Substitutions in a nanobody against a nicotinamidase-related amidase

Target, a nicotinamidase-related amidase from unclassified Lachnospiraceae (possibly one domain of it): MNILLIIDMQQTYFSKDWYDFTLIAKINHRIDEILAAGGLVIYVKNVAKHNGEPYISDFVEGLKVVGDNIFLKHAADAFTTPELDAFLKAQGVTSIEVVGIDGNVCVYKTALGAGKAGYEVRYNMDCIGTKGKEIKEKTLLGLQEAGIQI

Starting nanobody, numbered sequentially along the chain: QVQLQESGGGLVQAGGSLTLSCAVSGLTSSTNFLGWFRQAPGKEREFVAAIGVFDGSTYYTDSVKGRFTISRDNAKNTVFLQMNSLKPEDTAVYYCAAALFGFPGVLRDEDAYDYWGQGTQVTVSS

This is the structural model for those sequences.
């Protein structure tokens, strides 16, 4: 079963000029491919702070939201949310593809967390956005050292 | 647009004290954390301390706990790093940084910070 894990594609992060809006279309296309292959699409929303209070931004406008498999995270690594791993294990999942933002922070840490949790992991660079234009060398090296497919 | 300017660096003898200041402009309701990082010659930049803009919570790397104190003057939009019991190992360029939509779980990661100052040199002589 093909699993697409979509990280932090939330409106608040696209309210600035940090990320290329073409990323949304690339992820939407990947969603269509996953669904056509009988796969599962899972979303993770970051719980941030705004004026010192917990804040959960809506998904970015234009993102395809298919189904209701939505999880909240309070750290960079989505696998610190035990409900996510429990859900994946209950589905018999052994491999996942991670996409979204930011490739040097939450997507990176989540890919490492997924590897540590025993999943085969693909870090799909075509569907990952970064504030600094490029995925940093230390991120690529960390993924390679962890055996994560880029 | 957040702008950060450090000051207060200089030469100090081991065991001495120094206070760094960071003048901050352009803060928004989204600017949740302000922090200090440092970079010694030939080393990677490392987290020192951070403070929550709205709740005043503080965070420190282990090597500075009990010696360094981060604080903020809300009225003047200034962040301070009080450095006591300085060691030669504290010699570095110190950078002030700001994180938008930050949260405690990412504060030690320099990639979570969106705006950076130019840095101020601190040199601790033996």
């Amino acid at each position: 079963m093909n699993i697409l894990l979509i990280i932090d594609m939330q409106q608040t992060y696209f309210s600035k000029d940090w990320y290329d809006f073409t990323l949304i279309a690339k992820i939407n296309h990947r969603i269509d491919e996953i669904l056509a292959a009988g796969g599962l699409v899972i979303y993770v929303k970051n719980v941030a702070k705004h004026n010192g209070e917990p804040y959960i931004s809506d998904f970015v406008e234009g993102l395809k939201v298919v189904g209701d498999n939505i999880f909240l995270k309070h750290a960079a690594d989505a696998f610190t949310t035990p409900e996510l791993d429990a859900f994946l294990k209950a589905q018999g999942v052994t491999s996942i593809e991670v996409v979204g933002i930011d490739g040097n922070v939450c997507v990176y840490k989540t890919a490492l967390g997924a590897g540590k949790a025993g999943y085969e992991v693909r870090y799909n660079m075509d569907c990952i956005g970064t504030k600094g234009k490029e995925i940093k060398e230390k991120t690529l090296l960390g993924l390679q050292e962890a055996g994560i497919q880029i | 647009q957040v702008q950060l300017q450090e000051s207060g660096g200089g030469l100090v003898q081991a065991g001495g004290s120094l206070t760094l200041s960071c003048a901050v402009s352009g803060l928004t309701s989204s600017t949740n954390f302000l922090g200090w990082f440092r970079q010694a010659p030939g080393k990677e930049r490392e987290f020192v301390a951070a403070i929550g803009v709205f709740d005043g919570s503080t965070y420190y790397t282990d090597s500075v706990k009990g010696r360094f104190t981060i604080s903020r003057d809300n009225a003047k939009n200034t962040v301070f790093l009080q450095m006591n019991s300085l060691k030669p190992e504290d010699t570095a360029v110190y950078y002030c940084a700001a994180a938008l939509f930050g949260f405690p779980g990412v504060l030690r990661d320099e990639d979570a910070y969106d705006y950076w100052g130019q840095g101020t040199q601190v040199t601790v002589s033996s």

All structures and binding effects here are computed predictions, and none are measurements.

The first step examines D109A with E110G, both in the binder's CDR3. Predicted binding is diminished. The pair removes neighboring negative charges, but neither the start nor the variant is placed reliably on the target, so contacts cannot explain the loss.

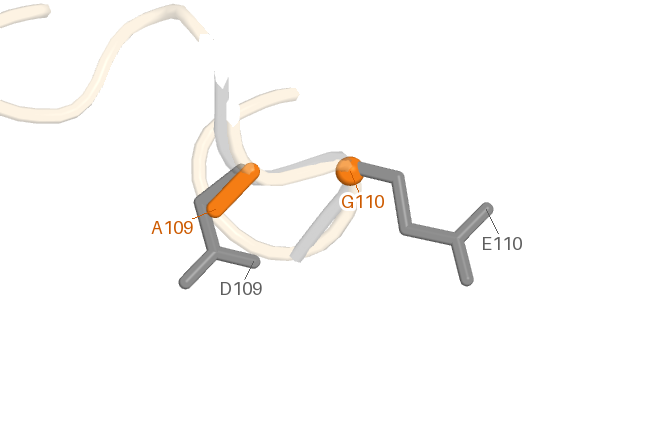
D109A and E110G, with the old binder laid onto the new pose, old side chains gray and new ones orange; target residues would be blue, but none is close enough to draw. Throughout, dashed lines are the polar contacts of just the one model drawn; only those that persist from model to model count as bonds in the text.

The predicted outcome of F103L with D114G is a probable loss of binding. CDR3 trades an aromatic ring for a smaller aliphatic group and gives up an acidic side chain. The pose remains uncertain, and the start is kept.

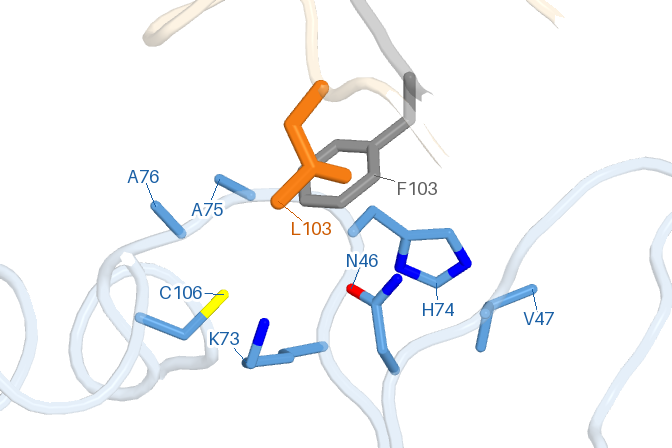
F103L with target residues including Asn46, His74, Ala75 and Ala76.

When F103Y and E110V are modeled together, the complex is destabilized. One CDR3 substitution adds a hydroxyl to a ring, and the other replaces a charge with a branched nonpolar group. Again there is no dependable pose to interpret.

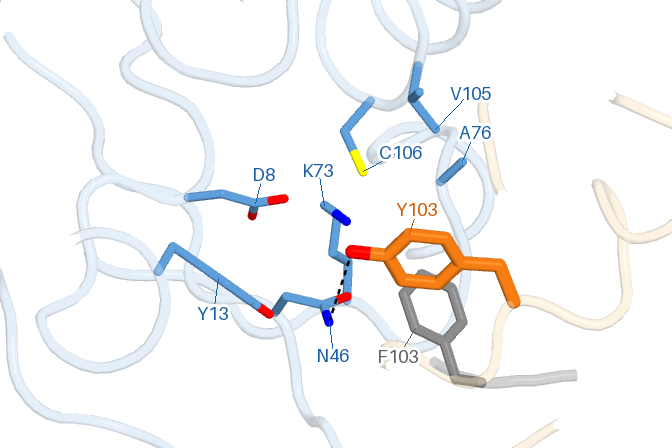
F103Y with target residues including Asp8, Tyr13, Asn46 and Ala76.

F54S with F101P makes the binder bind worse in the prediction. CDR2 and CDR3 each lose a phenylalanine, and proline restricts the CDR3 backbone. With the placement still unresolved, the cause is unclear, and the start remains the best design so far.

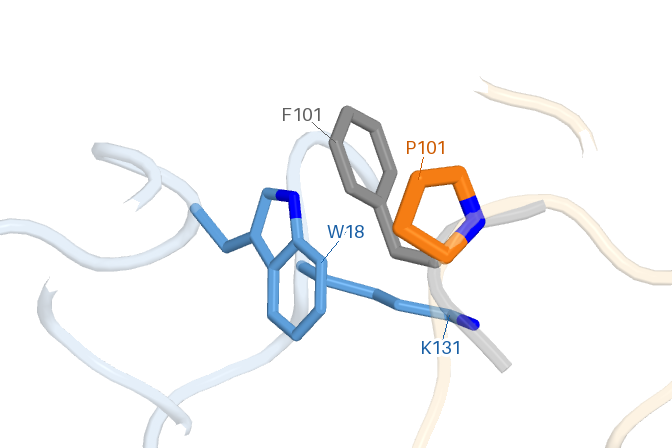
F101P, with the old binder laid onto the new pose, and target Trp18 and Lys131.

The variant with F101G and D114F, set against the start, is a stronger predicted binder. A credible pose now appears. In CDR3, Phe114 lies against the target's Tyr13, Trp18 and Lys131 and makes a backbone hydrogen bond to Trp18, while Gly101 only grazes target Asn46 and Ala48. A ring plausibly suits these aromatic neighbors and the lysine's hydrocarbon stem better than aspartate does, though this step does not separate the substitutions. Both are carried forward.

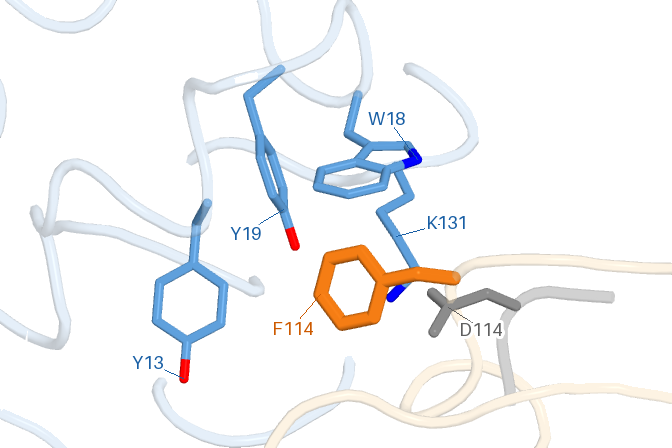
D114F with target Tyr13, Trp18, Tyr19 and Lys131.

Basically, S29T with V106Y pushes predicted binding sharply downward. In CDR1, Ser29 rests on target His50, hydrogen-bonds to it and forms a backbone hydrogen bond with target Asn51. In CDR3, Val106 meets target Val105. Both replacements are bulkier, and the variant has no reliable pose. Crowding at either site could be responsible, and neither substitution is kept.

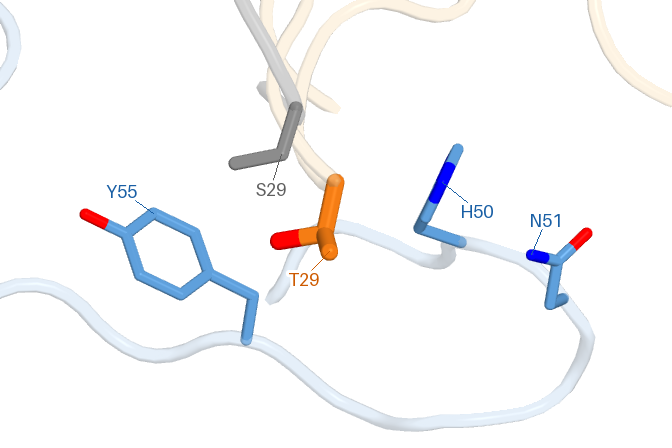
S29T with target His50, Asn51 and Tyr55.

Here L100Y and F103Y, both in CDR3, are examined. Predicted binding is greatly diminished. The binder's Leu100 sits against target Trp18, and its Phe103 nestles among target Asn46, His74, Ala75 and Ala76. With tyrosines there, the pose becomes uncertain. These spots may lack room or a partner for a hydroxyl, but the effects cannot be told apart.

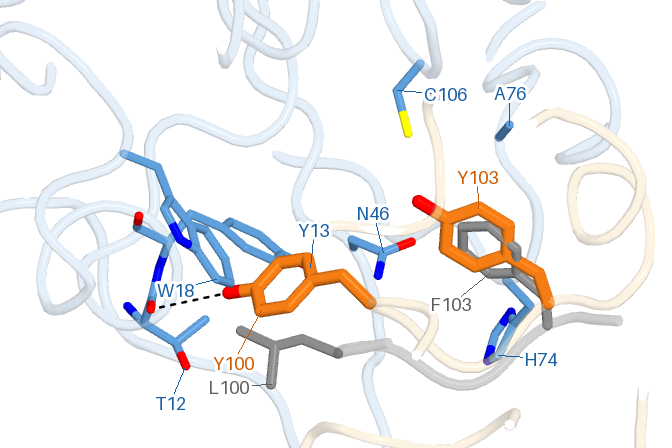
L100Y and F103Y with target residues including Tyr13, Trp18, Asn46, His74 and Ala76.

The computed outcome of S30V with E110F is a large loss of binding. Ser30 in CDR1 only brushes target Lys49, whereas Glu110 in CDR3 forms a salt bridge with target Lys136. Phenylalanine cannot pair with that charge, which may be why the variant finds no settled placement, although the valine could also contribute. The best design so far is unchanged.

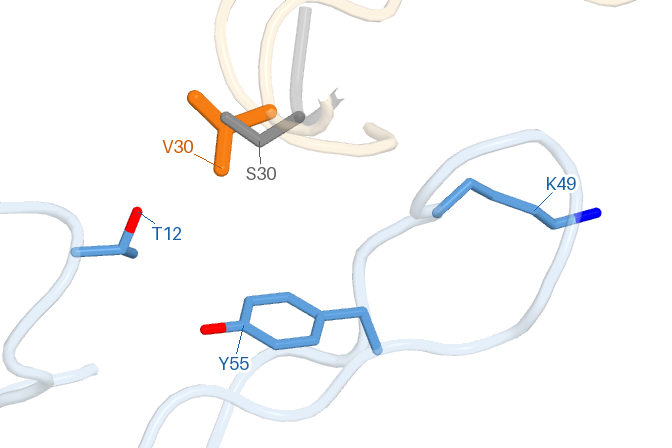
S30V, laid onto the earlier design's pose, with target Thr12, Lys49 and Tyr55.

When S30E is modeled alone, the complex is stabilized. Where serine hardly reaches target Lys49, the longer glutamate lies against target Thr12 and Tyr55. Elsewhere, binder Gly101 gains a backbone hydrogen bond to target Asn46 and binder Phe114 reaches target Tyr19, while the backbone bond between binder Ser29 and target Asn51 disappears. The gain likely reflects a side chain that can reach these hydroxyl-bearing residues and accept hydrogen bonds from them. Glu30 is carried forward.

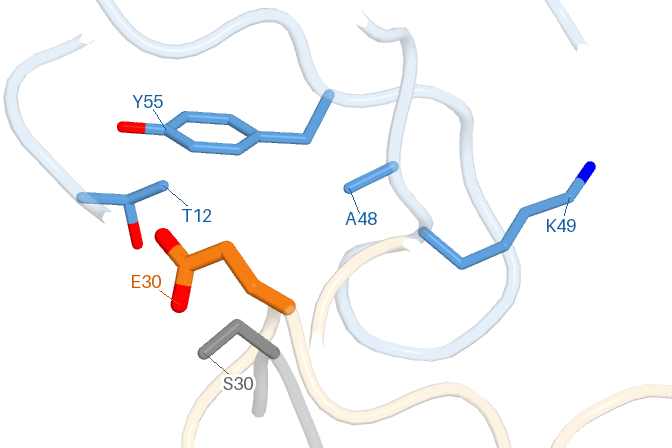
S30E with target Thr12, Ala48, Lys49 and Tyr55.

S29H with F54S makes the binder bind better in the model. His29 gives up serine's hydrogen bond to target His50 but lies against both His50 and Tyr55. In CDR2, Phe54 leans on target Lys49, whereas Ser54 touches target Asn51 and hydrogen-bonds to the backbone of Asn51 and Gly52. Binder Thr28 also gains a backbone hydrogen bond to target His50. A small polar group seems suited to this target loop's backbone, but the credit cannot be divided. Both substitutions are kept.

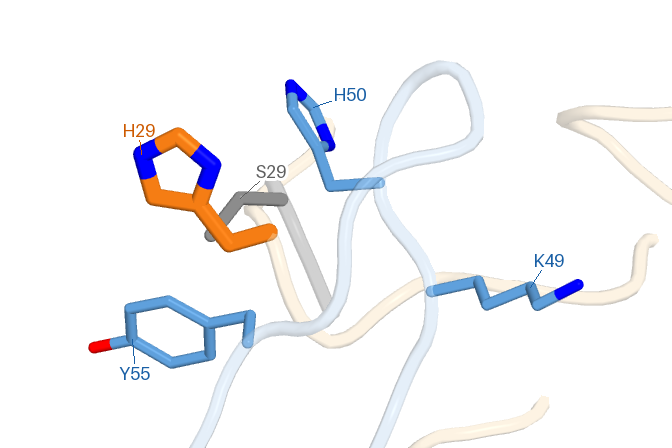
S29H with target Lys49, His50 and Tyr55.

The variant with E30R and S54D, set against the best design so far, is a weaker predicted binder. In that design, Glu30 touches and hydrogen-bonds to both target Thr12 and Tyr55. Arg30 keeps only the bond to Thr12 and the packing against Tyr55. Asp54 reproduces serine's contacts, and binder Leu100 gains a backbone hydrogen bond to target Tyr13. The poorer fit of arginine, which cannot accept a hydrogen bond as glutamate does, is a plausible cause, though the new charge at 54 may matter too. The pair is dropped.

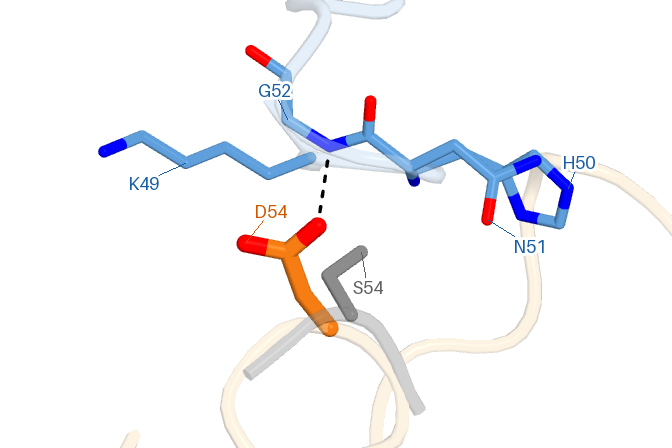
S54D with target Lys49, His50, Asn51 and Gly52.

Basically, H29S with G101F pushes predicted binding upward. Both restore starting residues. Ser29 still touches target His50 and Tyr55, as histidine did. Gly101 offers only its backbone bond to target Asn46, whereas Phe101 settles among target Tyr13, Ile101, Asp102, Val105 and Cys106. Filling this largely nonpolar site probably outweighs what is lost, including the bond from binder Thr28 to target His50 and the packing of binder Ser54 and Tyr115 against target Asn51 and Lys16, respectively. The ring is not tested alone, however. Both substitutions are carried forward.

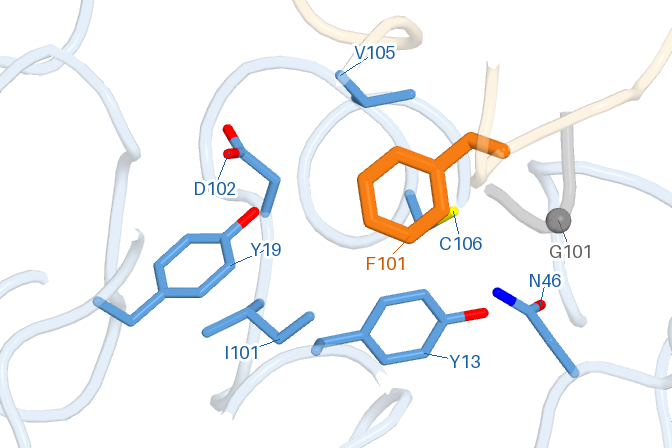
G101F with target residues including Tyr13, Ile101, Asp102, Val105 and Cys106.

Here F114Y and Y115E, adjacent in CDR3, are examined. Modeled binding is greatly diminished. Tyr114 keeps target Trp18 and Lys131 but loses Tyr13, Tyr19 and the backbone bond to Trp18. Tyr115 lies against that same tryptophan, whereas Glu115 makes no lasting contact. Binder Glu30 also stops packing against target Thr12 and Tyr55, and binder Phe101 leaves target Ile101. Gains elsewhere, including a salt bridge from binder Asp109 to target Lys138, do not compensate. Added polarity seems to loosen the aromatic cluster, and the pair is discarded.

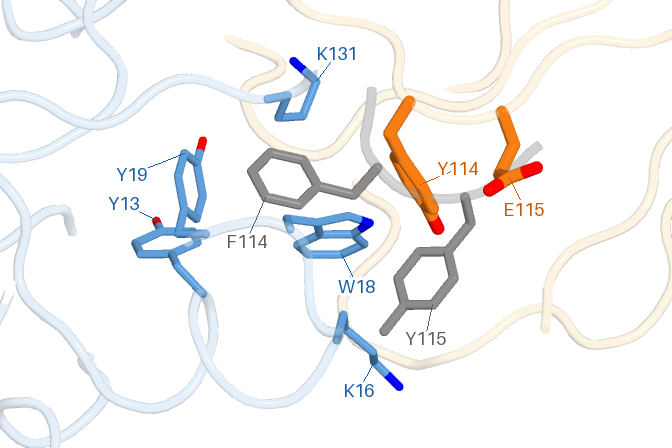
F114Y and Y115E with target Tyr13, Lys16, Trp18, Tyr19 and Lys131.

The predicted outcome of F114L is a large loss of binding. Phe114 spans target Tyr13, Trp18, Tyr19 and Lys131, and with leucine the binder can no longer be placed with confidence. Since this is the only substitution, it suggests that being hydrophobic is not enough here and that the broad, flat ring matters. Phe114 stays.

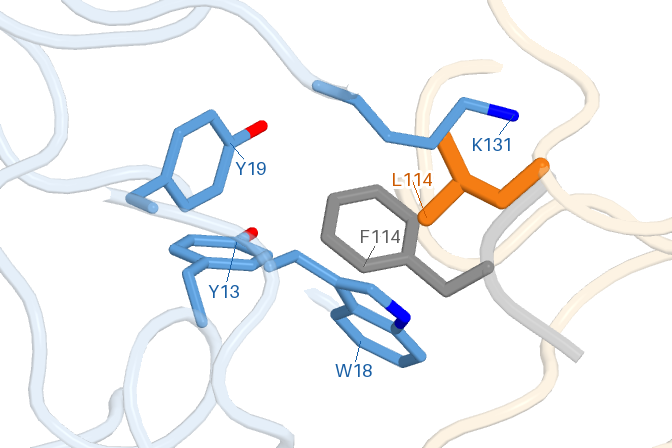
F114L with target Tyr13, Trp18, Tyr19 and Lys131.

When N32I is modeled, the complex is strongly destabilized. Asn32 in CDR1 only skims target Lys49, while Ile32 sits against target Ala48. The contacts do not explain so large a loss. The asparagine may help shape the binder's own loop, and it is retained.

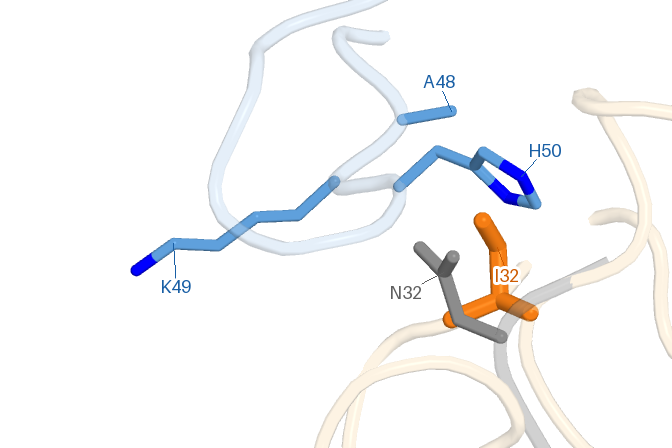
N32I with target Ala48, Lys49 and His50.

V106A with F114D makes the binder bind far worse in the prediction. Binder Val106 meets target Val105 and Lys109, and alanine offers less surface to them. Asp114 puts a short, charged group where the ring joined the target's aromatic cluster. The pose becomes unreliable, as in the starting design, which also has Asp114. That fits a need for the ring, although the cost of V106A is not isolated. Neither is kept.

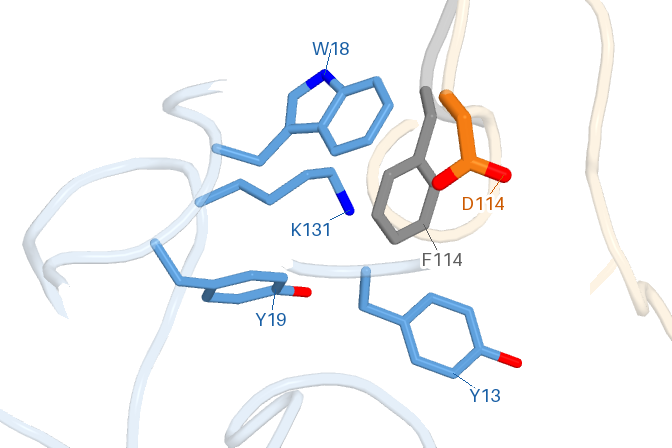
F114D, laid onto the earlier design's pose, with target Tyr13, Trp18, Tyr19 and Lys131.

The best design overall comes from the H29S and G101F step. It differs from the start only by S30E, F54S and D114F, yet has far better predicted binding and a confidently modeled interface.

Final nanobody: QVQLQESGGGLVQAGGSLTLSCAVSGLTSETNFLGWFRQAPGKEREFVAAIGVSDGSTYYTDSVKGRFTISRDNAKNTVFLQMNSLKPEDTAVYYCAAALFGFPGVLRDEDAYFYWGQGTQVTVSS

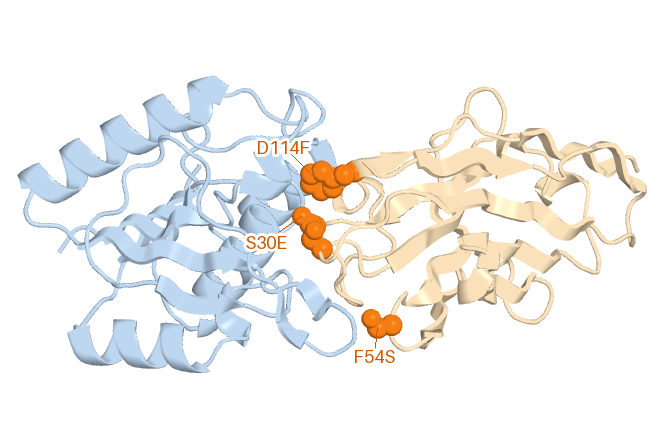
The whole final complex, with the target pale blue, the binder pale orange and side chains that differ from the start as orange spheres.

For this target, the predictions favor an aromatic, largely nonpolar CDR3. Phenylalanine at binder position 114 has the clearest support, lying among target Tyr13, Trp18, Tyr19 and Lys131, with binder Leu100 and Tyr115 also covering Trp18. Binder Phe101 fills the site around target Ile101, Val105 and Cys106, Phe103 sits by target Asn46 and His74 to Ala76, and Val106 meets target Val105 and Lys109.

Around this core, the predictions favor polar side chains: glutamate at binder position 30 to reach target Thr12 and Tyr55, and the acidic Glu110 and Asp111 to pair with target Lys136. Serine serves at 29, beside target His50 and Tyr55, and at 54, though neither is tested alone.

The clearest things to avoid are leucine at 114 and isoleucine at 32, each of which sharply lowers predicted binding by itself. On the weaker evidence of paired substitutions, the predictions also disfavor tyrosine or aspartate at 114, replacing Leu100, Phe103, Val106 or Tyr115, removing the charge at 110, and arginine or valine at 30.